# Changing a minibinder against a DUF4911 protein

The target is a DUF4911 domain-containing protein from a Phycisphaerae bacterium. Its site combines a helical face with a neighbouring strand.

Target sequence: MKTLRFDIHLRRMEVLPRILLLIARLGGTVQAVRAADGRVDLTIETPDEVAHRFGPQIGRIVEVTEVHPLDVAAEAPAGDA

Starting binder, 73 residues: SEAARRAAKIELLREALEAGDPSIKIYVNMRNGPPEDLPPDAESLPIDPRFPNVRRRFDKKRGILYIYSLPPQ

The two are predicted to dock like this:
Amino acid sequence: MKTLRFDIHLRRMEVLPRILLLIARLGGTVQAVRAADGRVDLTIETPDEVAHRFGPQIGRIVEVTEVHPLDVAAEAPAGDA
Amino acid sequence: SEAARRAAKIELLREALEAGDPSIKIYVNMRNGPPEDLPPDAESLPIDPRFPNVRRRFDKKRGILYIYSLPPQ
């Protein structure tokens, strides 16, 4: 099992549930979602074998404008530090 | 069930997004239990009777809506 984290930019936040269903369909388990202002911070647990699919598959969604992997070990809190 | 809890949280997320205050930040914890950064003074919203094991809490100071499920019994 491997943990992935993404910073996802959306044209519309209504697309977010579609992303969550895609994650489940690919065999991942969404651990947390933080959604604001067209930005989504998404944490996923996945089997190692399919971990490479999530970034590209999320990026194929038309209303997703950017997908950026984040460092899982360097989790940033919500406020300024 | 796990699938039912996940579906409930996604449905509540969908409804919150459709209610459409874009200044509201939404945090959904898909694991069981409250998020680790949930303020203890966040306001508890009424329980949706469709999803009795799911909670919604609102941090007015930061504008964050938290959606999470209770642990299994």

The target's helical face spans M13 to A24, and its strand T29 to A36. The binder meets them with its first helix and first strand. All structures and binding effects here are computed estimates that only experiments could confirm. Each mutant is built from and compared with the baseline, the best design so far.

## R14Q

The binder's helix residue R14 rests against target P17. How does predicted affinity respond to R14Q?

It falls sharply, and the mutant has no reliable placement on the target. Glutamine is shorter and uncharged, so arginine's reach or charge may matter.

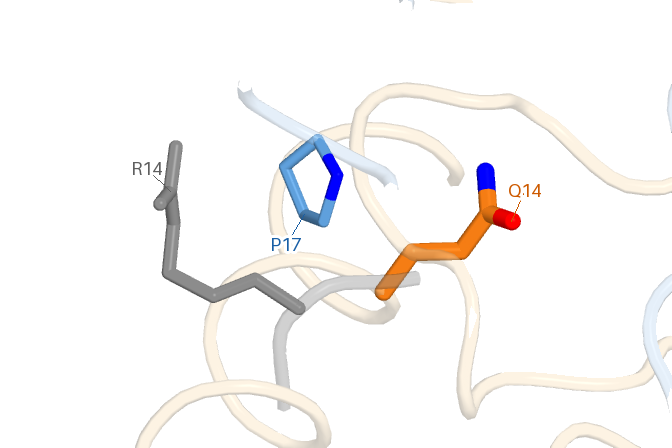
R14Q beside target P17, laid onto the baseline pose, with the old side chain gray, the new one orange and the target blue. Only one of the repeated predictions is pictured each time, with dashes for its possible hydrogen bonds; the text goes by what most predictions agree on, which may be fewer bonds.

## P22L

Binder P22, in a loop, grazes target D37. Is P22L predicted to strengthen or weaken binding?

It is predicted to weaken it, leaving the pose uncertain. So faint a contact explains little; proline may instead stiffen the loop leading into the strand.

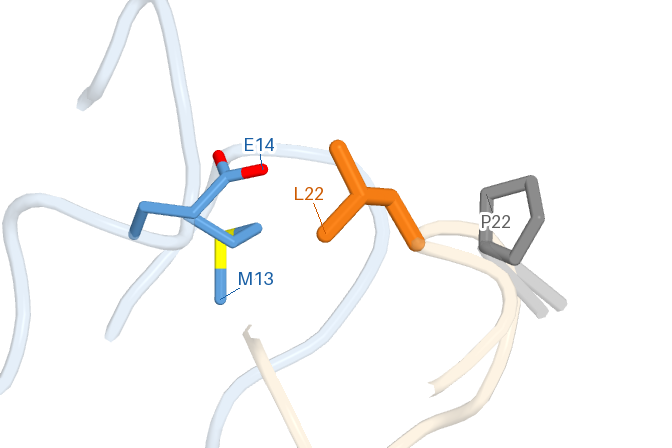
P22L with target M13 and E14.

## Y27M

The binder's strand residue Y27 lies against target A32 and R34. Is binding preserved, improved or reduced by Y27M?

Predicted binding is reduced, and no dependable pose emerges. Flexible methionine probably cannot replace the ring's broad, flat surface.

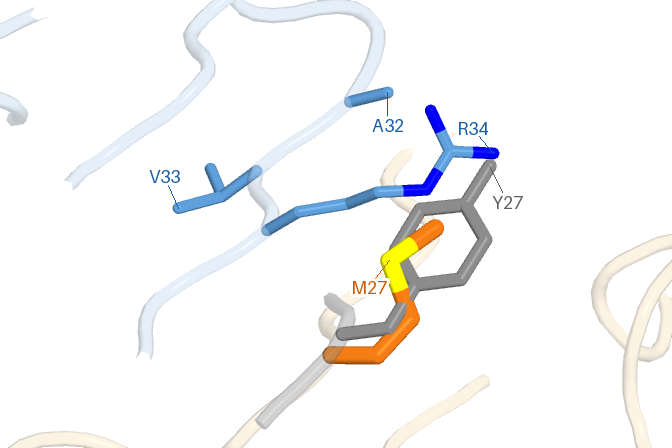
Y27M with target A32, V33 and R34.

## N29G

Binder N29, on the same strand, brushes target Q31. Does N29G hurt or help?

It hurts predicted binding, and the placement becomes unclear. Glycine removes the side chain and loosens the backbone, which may unsettle the strand.

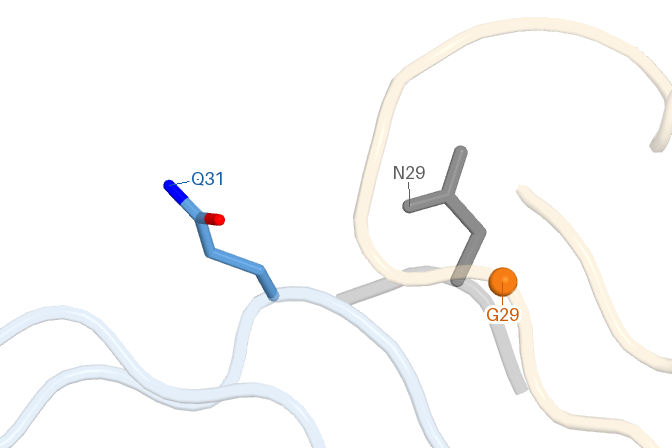
N29G with target Q31.

## R6K/L13D/I24L/D37V

Binder L13 packs against target L16, and binder D37 forms a salt bridge with target R34. In the binder, I24 just reaches target A35, while R6 has no regular partner. Would R6K/L13D/I24L/D37V disrupt binding?

Yes, predicted binding is severely disrupted, with no trustworthy pose. Putting a charge against leucine and removing the salt bridge are both plausible causes, but this mutant cannot separate them.

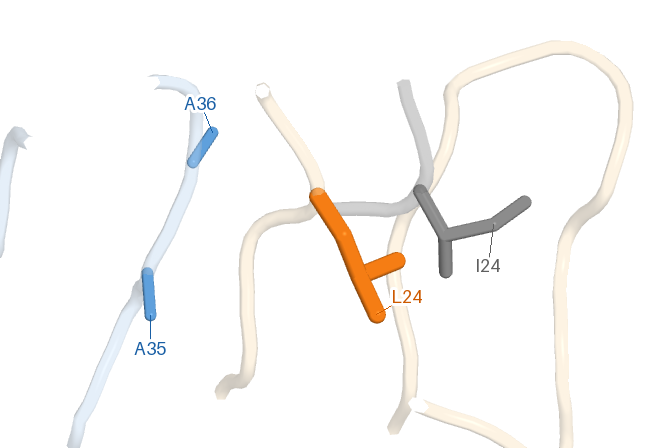
I24L near target A35 and A36, laid onto the baseline pose.

## D37N

The binder's loop residue D37 pairs with target R34. What does D37N do to predicted affinity?

Affinity is predicted to drop steeply, and the binder finds no convincing position. Asparagine keeps roughly the shape of aspartate without its charge, suggesting that the charge matters.

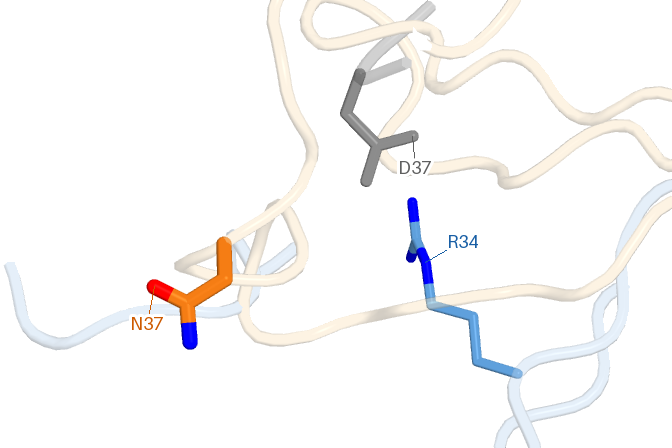
D37N beside target R34, laid onto the baseline pose.

## I26E

The binder's strand residue I26 makes a backbone hydrogen bond with target A35. Should I26E strengthen or weaken binding?

It is predicted to strengthen it greatly, and becomes the baseline. The pose shifts, with E26 forming a salt bridge to target R34 and packing against A36. Binder R6, I10 and Y27 gain contacts with target A24, L21 and M13, respectively. Binder Y27 leaves target A32 and R34, and binder V28 loses its backbone bond to target V33, which binder N29 now makes. The new charge may favor this realignment of the strands.

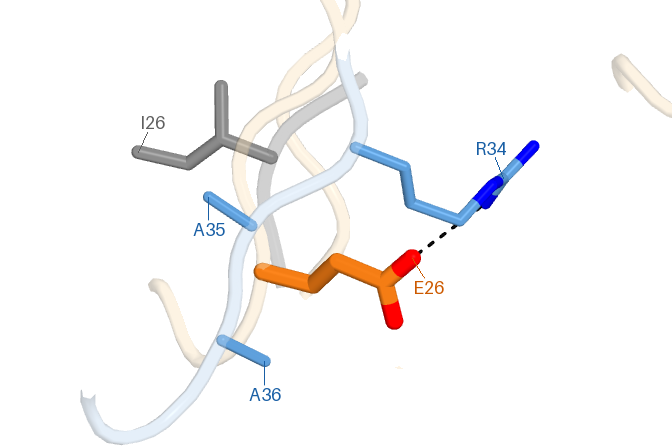
I26E with target R34, A35 and A36.

## E2Q

Binder E2, early in the helix, only skims target T29. Does E2Q preserve, improve or reduce binding?

Predicted binding is preserved, and the baseline stays. Glutamine makes the same faint contact, so this charge seems dispensable.

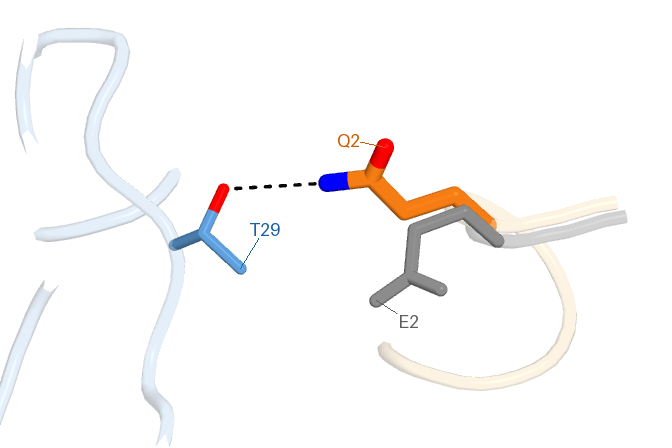
E2Q with target T29.

## I10L/L13M/K25W/R31S

On the binder's helix, I10 packs against target L20 and L21, and L13 against target L16. In its loops, K25 grazes target A35 to D37, while R31 touches target T29 and bonds to Q31 through the backbone. Does I10L/L13M/K25W/R31S help or hurt?

It hurts predicted binding badly, leaving no credible pose. Reshaped helix packing, a bulky tryptophan or the short serine could each contribute.

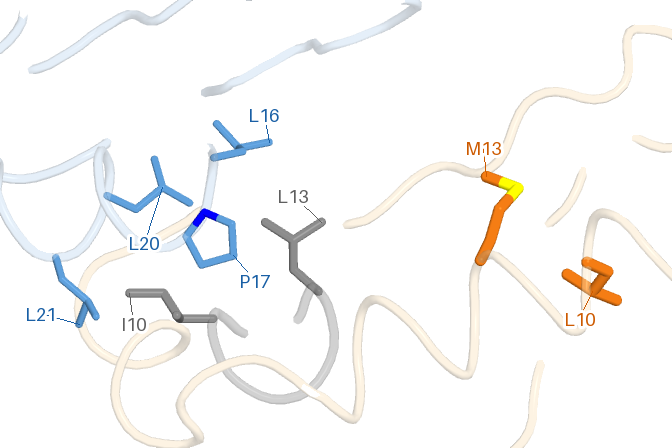
I10L/L13M among target L16, P17, L20 and L21, laid onto the baseline pose.

## E26L/I64T/Y66F

Binder E26 contacts target R34 and A36. On the binder's third strand, Y66 brushes target R34 and I64 makes no lasting contact. Would E26L/I64T/Y66F disrupt binding?

Yes, the predicted loss is large. Binder L26 bonds to the backbone of target A35, as I26 did, while T64 and F66 have no steady partners. The pose slips back toward the original, losing the contacts gained with I26E. This points to the missing glutamate, though the other changes may contribute.

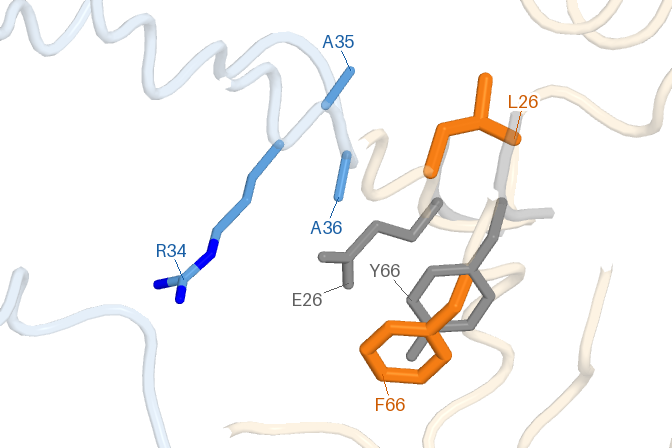
E26L/Y66F with target R34, A35 and A36.

## S23E/N29I/A42G/I47L

Binder N29 packs against target V33 and shares a backbone hydrogen bond with it. The binder's loop residues S23, A42 and I47 lack regular target contacts. How does S23E/N29I/A42G/I47L affect predicted affinity?

It holds steady, and the changes are not kept. Binder I29 retains both interactions, probably because the backbone bond needs no particular side chain. Target P17 gains binder L13 but loses R14, and binder M30 leaves target A32.

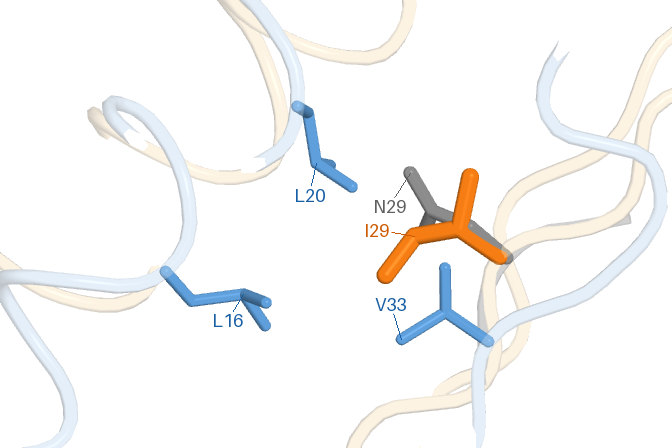
N29I with target L16, L20 and V33.

## R6Q/N29I/R31M/P40A

Binder R6 rests on target A24, N29 on target V33, and R31 on target T29 and Q31. Binder P40, in a loop, has no consistent partner. Is R6Q/N29I/R31M/P40A expected to strengthen or weaken binding?

It is expected to strengthen it, and all four changes enter the baseline. Binder Q6 packs against target V30 and hydrogen-bonds to its backbone, while I29 and M31 keep their predecessors' contacts. Binder E2 and L13 settle against target T29 and P17, respectively. Glutamine's amide suits an exposed strand backbone and may explain the gain, but it is not tested alone.

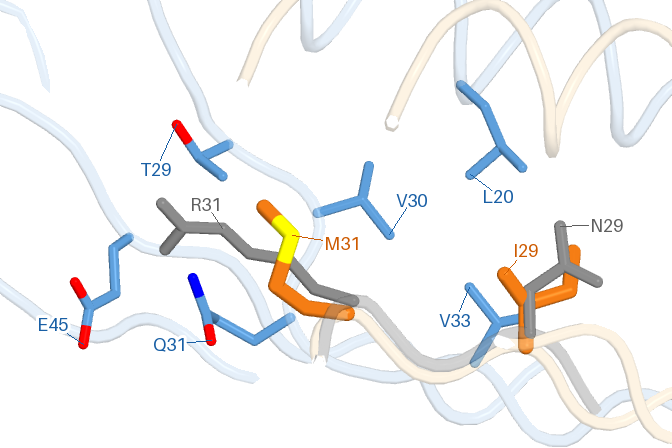
R31M/N29I with target L20, T29, V30, Q31, V33 and E45.

## D37P

Binder D37 still forms its salt bridge with target R34. Is binding preserved, improved or reduced after D37P?

Predicted binding is reduced. Proline makes no steady target contact, which, as with D37N, suggests a need for the negative charge.

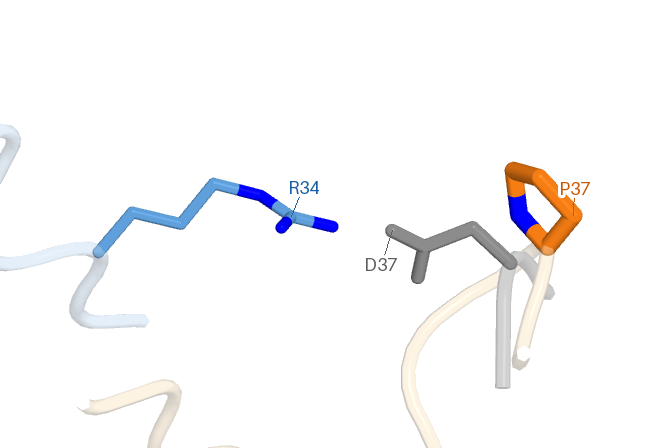
D37P with target R34.

## E26Y/V28T/D37E

In this baseline, binder E26 packs against target A36 without its earlier salt bridge. Binder V28 rests on target R34, and binder D37 pairs with that arginine. Does E26Y/V28T/D37E hurt or help?

It hurts predicted binding considerably. Binder Y26 still meets target A36, but T28 and E37 only graze R34. Glutamate keeps the charge yet loses the bridge, so length may matter too, although no single change can be blamed.

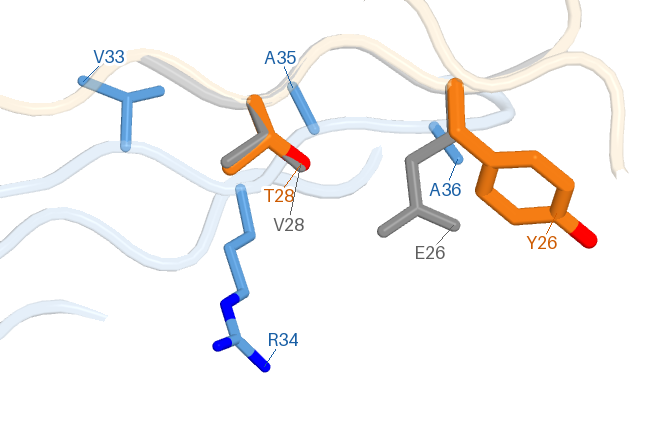
E26Y/V28T with target V33, R34, A35 and A36.

## E2S/I29M/R62T

Binder E2 packs against target T29, and I29 both packs and backbone-bonds with target V33. Binder R62, in a loop, has no steady target contact. Would E2S/I29M/R62T disrupt binding?

No, predicted binding improves, and this mutant becomes the baseline. Binder M29 keeps its hold on target V33 and also reaches L20 and V30. Binder S2 only brushes target T29, T62 remains without a partner, and L13 leaves target P17. The longer methionine plausibly fills the nonpolar space between the target's helix and strand, though the gain belongs to the three changes together.

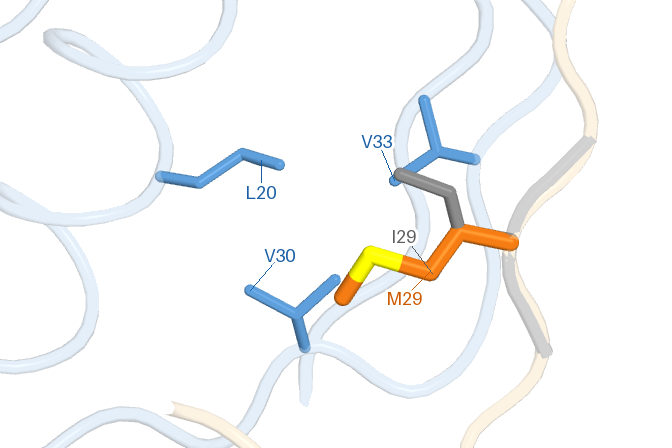
I29M with target L20, V30 and V33.

## L17I

The binder's helix residue L17 lies against target M13 and P17. How does predicted affinity change with L17I?

It stays about level, so the baseline keeps leucine. Isoleucine also touches target E14 and L16, but the extra contacts bring no clear benefit.

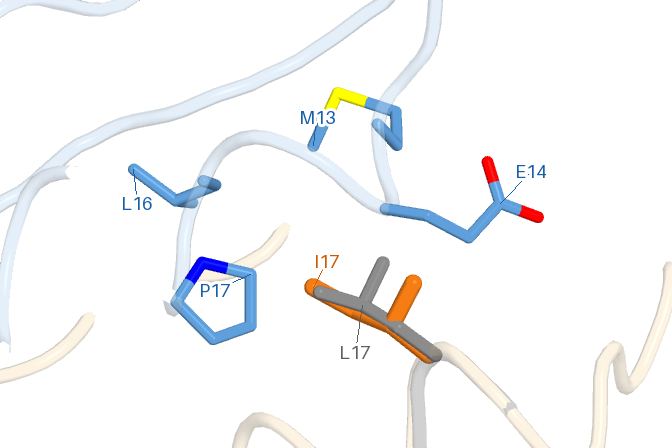
L17I with target M13, E14, L16 and P17.

## What this target wants from a binder

The best design is E2S/R6Q/I26E/N29M/R31M/P40A/R62T. It has a confidently modelled interface and far stronger predicted binding than the starting binder.

Final sequence: SSAARQAAKIELLREALEAGDPSIKEYVMMMNGPPEDLPADAESLPIDPRFPNVRRRFDKKTGILYIYSLPPQ

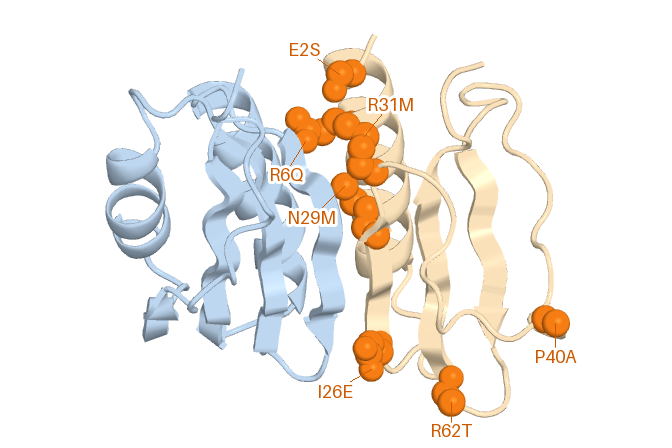
The final complex, with the target pale blue, the binder pale orange and side chains that differ from the start as orange spheres.

Against the target's helical face, the predictions favor nonpolar side chains at binder positions 10, 13 and 17, with R14 over target P17. Along the target's strand, they favor backbone pairing from binder Y27, M29 and M31 to target A35, V33 and Q31. Less certainly, they favor a long nonpolar side chain at binder 29, reaching target L20 and V30, and glutamine at binder 6, bonding to the V30 backbone.

Near target R34, the predictions favor two acidic binder residues: D37 for the salt bridge, and E26, which brings the preferred pose although its own bridge does not persist. They argue against removing either charge, putting glycine in the pairing strand, or giving up the binder's R14, P22 or Y27, though those three are each tested only once, in the starting design.